Biochemist: The target is an MtnX-like HAD-IB family phosphatase from Alicyclobacillaceae: MNAPVSILCDFDGTISIRDMVAAVSLEFAPQGSRALIESIQRQDMTVRDGVTQMFRLIPADKYPDMVRYARERTVLRPGVFALIDYAMKNSWKFSVVSGGFDFFVRPALMPVASFIDIYCNRVRARDGFLDVVWPYGCDDECNGGCGLCKPAILRKNRAAGYKVVVIGDGITDLKSARLADYVFARGILADRLKDEGISHTTFETFHDIIREWSSSEAEVHQYVG

The starting nanobody, numbered sequentially along its chain, is: QVQLQESGGGLVQAGDSLRLSCAASGRTSSRLNMGWFRQAPGKEREFVAGIFWKGGSTHYADFVKGRFTISRDNVKNTVYLQMNSLKPEDTAVYYCAAQSRLFTRFREEWIPYWGQGTQVTVSS

Predicted structure:
């Protein structure tokens, strides 16, 4: 029997084609959001602080429009449901670990929600504007700022005896990718891992991940004897 | 089925060099991450060096300090550990290890394939 596998998969830019936090912020607070996004990218501001400030620019009465906008524009990368099905057939654990928000993450994953765990953030109204609820804070080994601590979730899975897979595309995946047993990366994550000399597998769709995993299993054969 | 056969161990004096070899054979043995672990008497087995299939990147334990070099000959399906400036504390049984090319690190608990080990003894 193979050792247990746990997949920690990012949502924004990984499962969704677009970064939906950025898309929503630019649509509903365009004047302020561009500068804040640039500050996050330059690392002059933490992701947590920048996203909080962007949402605080949005009037709370715009929330229904925001939900509708996000739901209409969330496009899934090909093969994500196939990968989840592949994981279920192998008795693997599949978790979506997102710094994004329940109002677009959960609806997009509704067809598979009973088979996976979903870690994501929430939005509330405060003083007439939106505010962010961050339920997944840092553990003792993380210095924070991401808004949802992916390394903490990874450490829990490793302590439970899982081989841990990280699938992602962005800077918020970098800390967990450094700790993972397997890494599938695209976008800026792949660039950063390459620069750091950290072994990883690149992908464009989740079908690529299934293909790489299937071929690697065929190449690795263990005698029971 | 992957089978690993080490060779090249022996008795040497401090400051000497040795080259360990690990030949991999089996149905699909050519696209694996491969590496070396060692176990001194009374100690736990520890990582020494590894070479990843994709990109050919190499990783070394901190105690290596540039003294050891891992390399691979894809034609012979063989991995080498060149050990220079050997010290008495390098005395151990050296084990070849292999795992799926998808792994990004060498963790003993996830290694499915091991050689039988080859003894390296460094006298002062």
């Amino acid at each position: 029997m193979n050792a247990p596998v746990s997949i920690l998969c990012d949502f924004d830019g990984t499962i969704s084609i677009r970064d939906m936090v950025a898309a929503v912020s630019l649509e509903f607070a365009p004047q302020g959001s561009r500068a804040l996004i640039e500050s996050i990218q330059r690392q002059d501001m933490t992701v947590r602080d920048g996203v909080t400030q962007m949402f605080r620019l949005i009037p709370a009465d715009k929330y229904p429009d925001m939900v509708r906008y996000a739901r209409e524009r969330t496009v899934l990368r090909p093969g994500v449901f196939a990968l989840i099905d592949y994981a279920m057939k192998n008795s693997w654990k599949f978790s979506v670990v997102s710094g994004g928000f329940d109002f677009f993450v959960r609806p997009a994953l509704m067809p598979v929600a009973s088979f996976i765990d979903i870690y994501c953030n929430r939005v509330r109204a405060r003083d007439g504007f939106l505010d962010v609820v961050w339920p997944y804070g840092c553990d003792d080994e993380c210095n924070g700022g991401c808004g949802l601590c992916k390394p903490a979730i990874l450490r829990k899975n490793r302590a439970a005896g899982y081989k841990v897979v990280v699938i992602g595309d962005g800077i918020t995946d970098l800390k967990s990718a450094r700790l993972a047993d397997y890494v599938f990366a695209r976008g800026i994550l792949a660039d950063r891992l390459k620069d750091e000399g950290i072994s990883h597998t690149t992908f464009e769709t989740f079908h690529d991940i299934i293909r790489e995993w299937s071929s690697s299993e065929a190449e690795v054969h263990q005698y029971v004897g | 089925q992957v089978q690993l056969q080490e060779s090249g161990g022996g008795l040497v004096q401090a400051g000497d060099s040795l080259r360990l070899s690990c030949a991999a054979s089996g149905r699909t043995s050519s696209r694996l991450n491969m590496g070396w672990f060692r176990q001194a008497p009374g100690k736990e087995r520890e990582f020494v060096a590894g070479i990843f299939w994709k990109g050919g990147s190499t990783h070394y334990a901190d105690f290596v300090k540039g003294r050891f070099t891992i390399s691979r000959d894809n034609v012979k399906n063989t991995v080498y550990l060149q050990m220079n400036s050997l010290k008495p504390e390098d005395t151990a049984v050296y084990y070849c290890a292999a795992q799926s090319r998808l792994f990004t690190r060498f963790r003993e608990e996830w290694i499915p394939y091991w050689g039988q080990g080859t003894q390296v003894t460094v006298s002062s």

Structural biologist: All structures and binding effects discussed here are computed predictions, not laboratory measurements.

Biochemist: What does L102→Y do in the binder's CDR3?

Structural biologist: It is predicted to bind far worse, so the starting design remains the incumbent. Leucine nestles among the target's Y182, F184, E212, W213 and S216, whereas the tyrosine candidate cannot be placed reliably. This partly aromatic pocket may lack room for a ring and its hydroxyl.

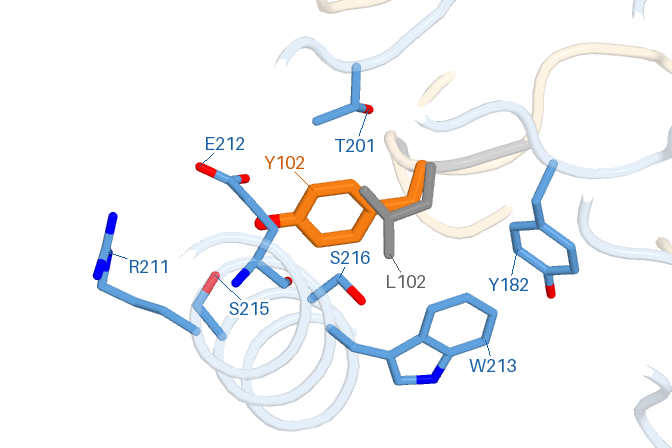
L102→Y overlaid on the earlier pose near target Y182, W213 and S216, with the old side chain gray, the new one orange and target residues blue. Throughout, dashed lines are the polar contacts of just the one model drawn; only those that persist from model to model count as bonds in the text.

Biochemist: What about F52→L/K54→G/R101→K, spanning CDR2 and CDR3?

Structural biologist: Predicted affinity decreases sharply, and the incumbent stays. Binder F52 rests against target S199, and binder K54 only grazes the surface. Binder R101 forms salt bridges with target E212 and E219 and a hydrogen bond to S215. Lysine may not reproduce that network, but the candidate has no dependable pose, and no substitution can be blamed individually.

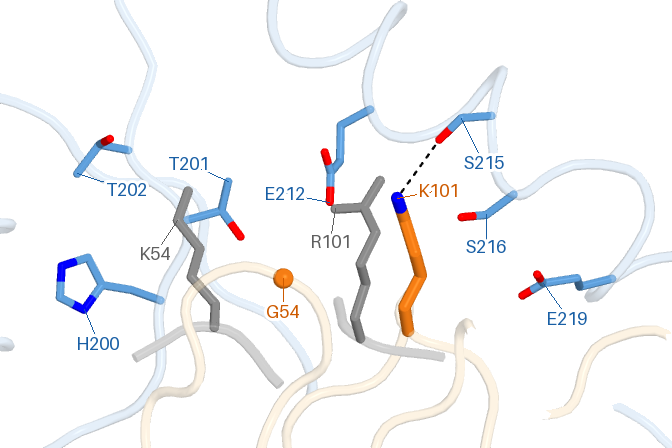
R101→K and K54→G, with target H200, T201, E212, S215 and E219.

Biochemist: And T104→D in CDR3?

Structural biologist: It is expected to hurt badly and is dropped. Threonine hydrogen-bonds to the backbone of target A180 and D181 and lies against Y182, V183 and S199. With aspartate, no convincing complex emerges, plausibly because burying a negative charge beside target D181 is costly.

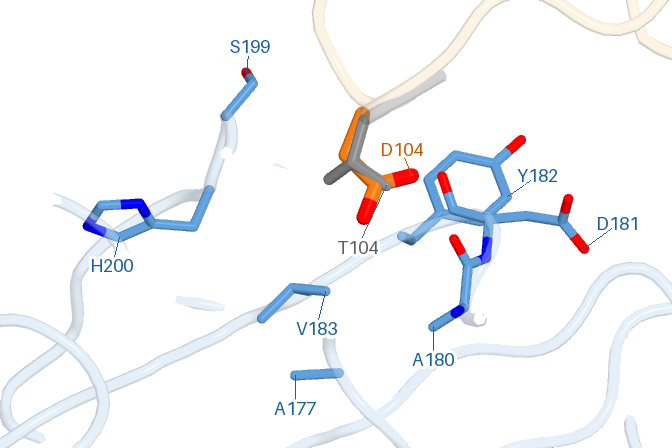
T104→D overlaid on the earlier pose, with target A180, D181, Y182 and V183.

Biochemist: How does G55→D in CDR2 fare?

Structural biologist: Predicted binding is about the same, so glycine stays. Neither residue keeps steady contact with the target. Elsewhere, binder R105 shifts its hydrogen bonding from the backbone of target R178 and A180 to that of L179, with no evident benefit.

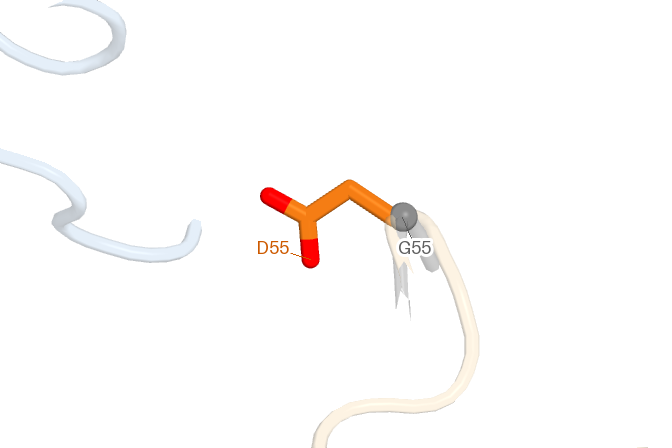
G55→D, with no target residue close enough to draw.

Biochemist: What happens with S100→N/P112→A in CDR3?

Structural biologist: This candidate is a better predicted binder and becomes the incumbent. Serine only brushes target S216 and V220, while the longer asparagine sits against both and hydrogen-bonds to S216 and E217. Alanine just reaches V220, where proline had no steady contact. Binder R105 also gains a salt bridge to target D181, while binder W110 loses its hydrogen bond there. This comparison cannot separate the substitutions.

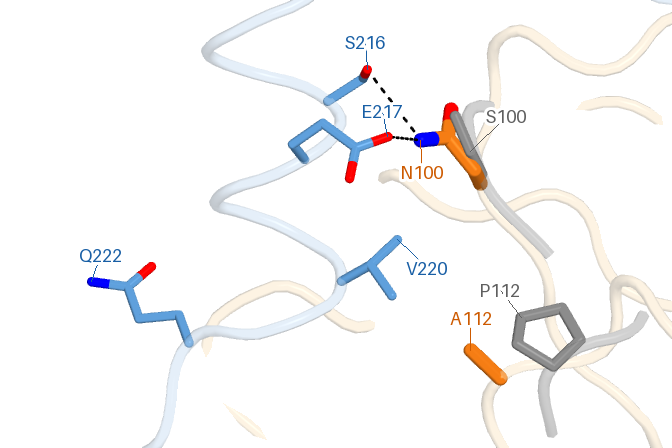
S100→N/P112→A, with target S216, E217, V220 and Q222.

Biochemist: What about N100→S, with the binder's A112 retained?

Structural biologist: That is predicted to weaken binding, so asparagine stays. Serine still hydrogen-bonds to target S216, but loses the bond to E217 and the close fit against S216 and V220. This isolates a contribution from asparagine, probably through its amide's longer reach.

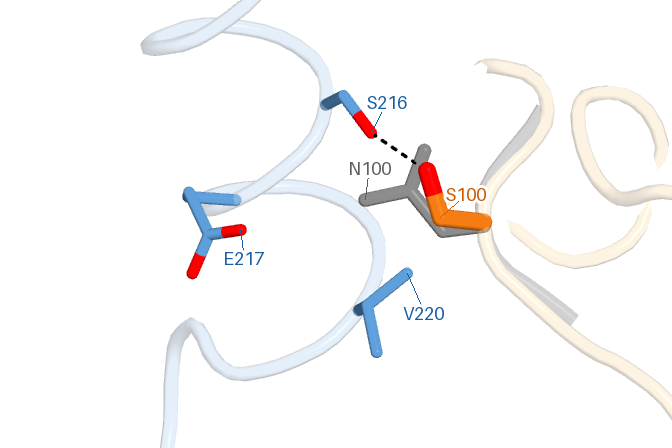
N100→S, with target S216, E217 and V220.

Biochemist: How about R27→N/R31→A/L102→G, in CDR1 and CDR3?

Structural biologist: It is a far poorer predicted binder and is set aside. Binder R27 has no steady contact, but R31 forms a salt bridge with target E219, and the leucine fills its pocket. Removing both that charge and that filling could explain why no reliable pose remains, though their shares are unknown.

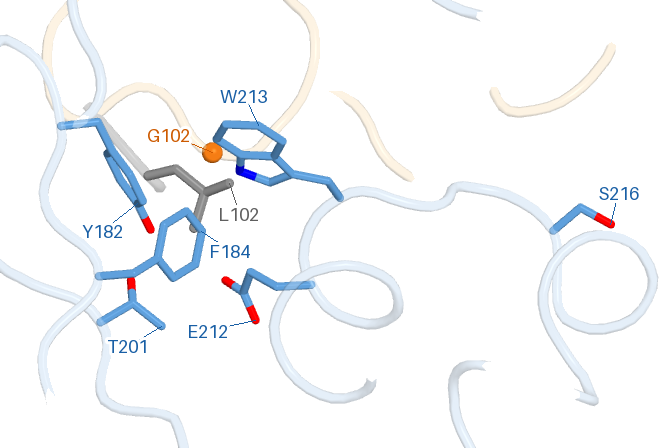
L102→G, with target Y182, F184, W213 and S216.

Biochemist: What does W110→D do in CDR3?

Structural biologist: Predicted affinity increases, making this the incumbent. Tryptophan leans on target D181, whereas aspartate forms a salt bridge with target K163, as binder E109 now does too. That pairing appears to outweigh the like charges brought together: binder D110 near target D181, and binder R107 near target K163.

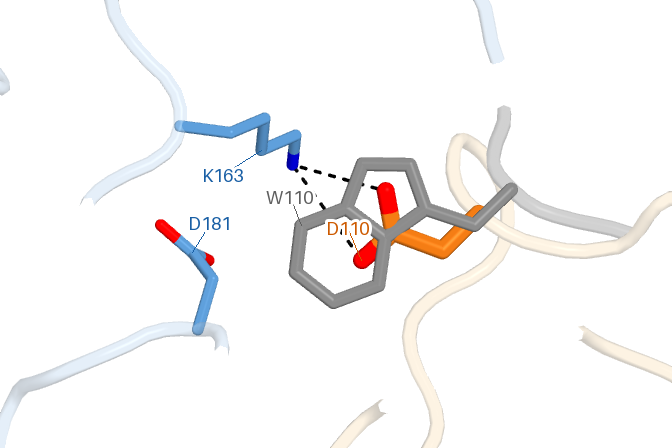
W110→D, with target K163 and D181.

Biochemist: And L102→F?

Structural biologist: It is predicted to bind far worse, so leucine is kept. Leucine fits among target Y182, F184, W213 and their neighbors, while phenylalanine leaves the binder without a trustworthy placement. Since phenylalanine lacks tyrosine's hydroxyl, the ring's size or shape is the likelier problem.

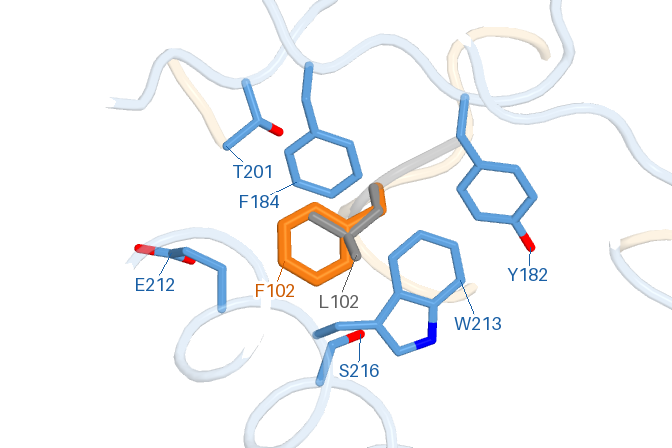
L102→F, with target Y182, F184, T201 and W213.

Biochemist: What about the adjacent substitution, F103→I?

Structural biologist: Predicted affinity is essentially unchanged, and the incumbent stands. Either side chain lies against target Y182, suggesting that this contact does not require an aromatic ring.

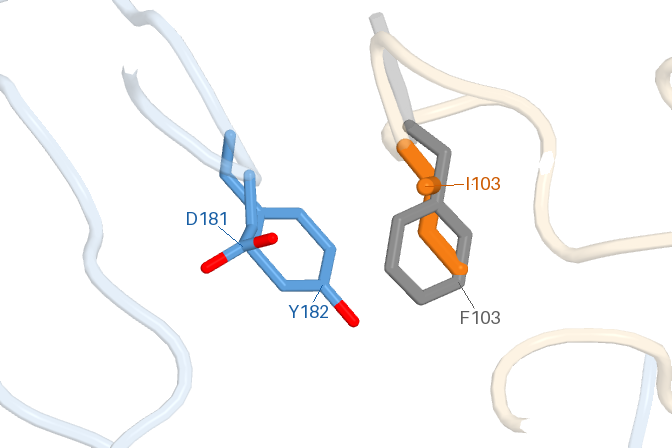
F103→I, with target D181 and Y182.

Biochemist: How does K54→N/H59→I/T104→I fare, across CDR2 and CDR3?

Structural biologist: It is predicted to strengthen binding, and all three substitutions carry forward. In CDR2, K54's faint contacts and H59's hydrogen bond to the backbone of target G197 disappear. Binder I104 gives up threonine's side-chain hydrogen bonds but keeps the backbone-to-backbone bond with target D181, and fits against A180, D181, Y182, V183 and S199. Better nonpolar packing is a plausible cause, but no candidate tests isoleucine alone.

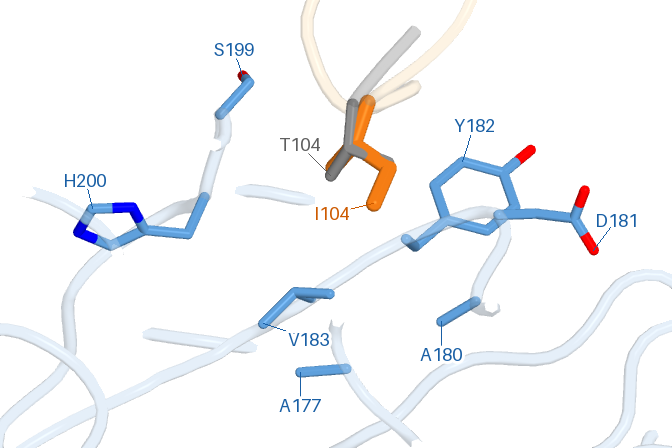
T104→I, with target A180, D181, Y182, V183 and S199.

Biochemist: What comes of R27→T/L102→N?

Structural biologist: The pair is expected to hurt greatly and is not kept. Binder R27 only skims target Q222 and V224, so suspicion falls on replacing the pocket leucine. Asparagine is similar in size but polar, probably a poor match for target F184 and W213. The candidate's placement is too uncertain to confirm this.

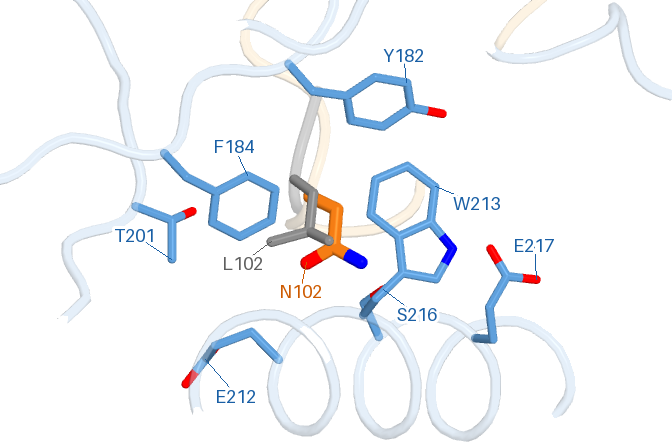
L102→N overlaid on the earlier pose, with target Y182, F184, W213 and S216.

Biochemist: And Y113→S in CDR3?

Structural biologist: Predicted binding holds about level, so tyrosine stays. It touches target V220 and hydrogen-bonds to its backbone, while serine makes no lasting contact. Those interactions seem dispensable, or perhaps a new contact between binder L32 and target E219 compensates.

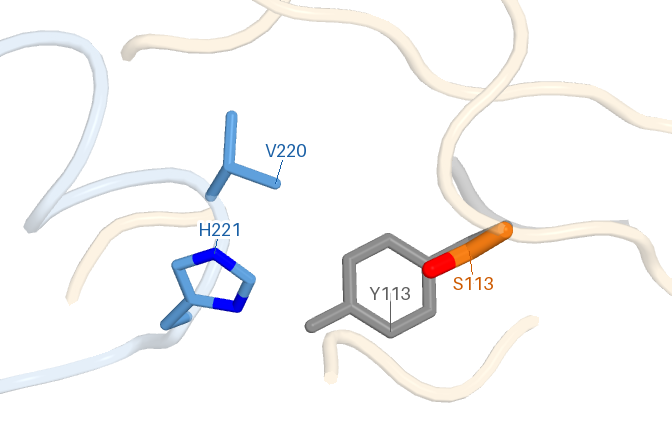
Y113→S, with target V220 and H221.

Biochemist: What does F103→L do?

Structural biologist: It makes no clear difference to predicted affinity, and phenylalanine remains. Leucine preserves the contact with target Y182, as isoleucine does, so several hydrophobic shapes seem to serve.

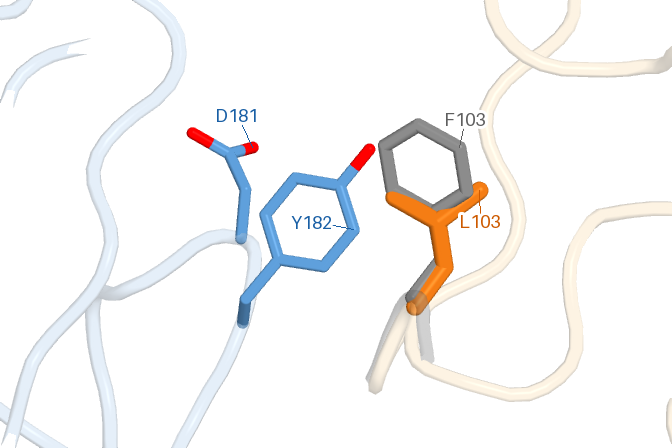
F103→L, with target D181 and Y182.

Biochemist: How about F52→W/L102→W?

Structural biologist: This candidate is predicted to bind much worse, leaving the incumbent in place. The substitutions enlarge both the CDR2 side chain against target S199 and the CDR3 side chain beside target W213, and no credible pose results. Crowding at binder position 102 would fit the other aromatic substitutions there, though position 52 may contribute.

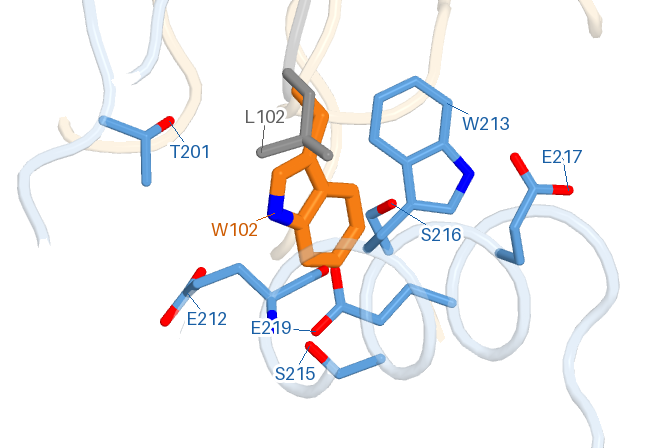
L102→W overlaid on the earlier pose, with target T201, E212, W213 and S216.

Biochemist: Which design is best overall?

Structural biologist: The incumbent carrying K54→N/H59→I/S100→N/T104→I/W110→D/P112→A. It is predicted to bind far better than the start, with a confidently modelled interface. Its sequence is: QVQLQESGGGLVQAGDSLRLSCAASGRTSSRLNMGWFRQAPGKEREFVAGIFWNGGSTIYADFVKGRFTISRDNVKNTVYLQMNSLKPEDTAVYYCAAQNRLFIRFREEDIAYWGQGTQVTVSS

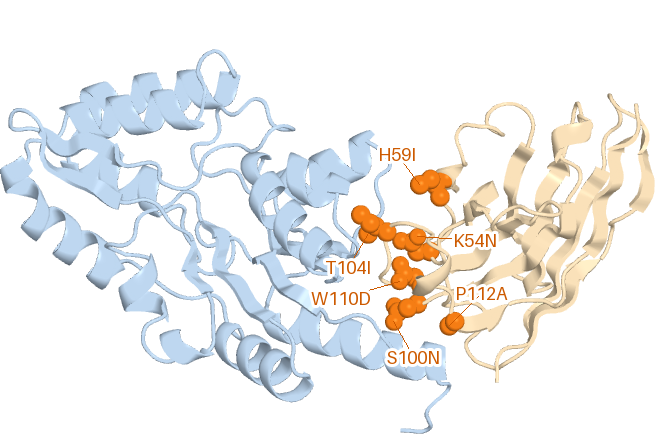
The whole final complex, with the target pale blue, the binder pale orange and side chains that differ from the start as orange spheres.

Biochemist: So what does this target want from a binder?

Structural biologist: The predictions favor an interface carried by CDR3. They favor leucine at binder position 102, in the pocket lined by target Y182, F184 and W213, and asparagine at binder position 100, reaching target S216 and E217. Aspartate at binder position 110 suits target K163. At binder position 104 they favor an uncharged, branched side chain, with isoleucine supported only in combination, while position 103 accepts phenylalanine, isoleucine or leucine.

Binder R31 and R101 pair with the target's acidic helix around E219, and binder F52 covers target S199. These look worth keeping, although none is changed alone. Binder positions 55 and 113 appear more forgiving. The predictions argue against aspartate at binder position 104 and aromatic rings at 102, and probably against glycine or a polar amide at 102 as well.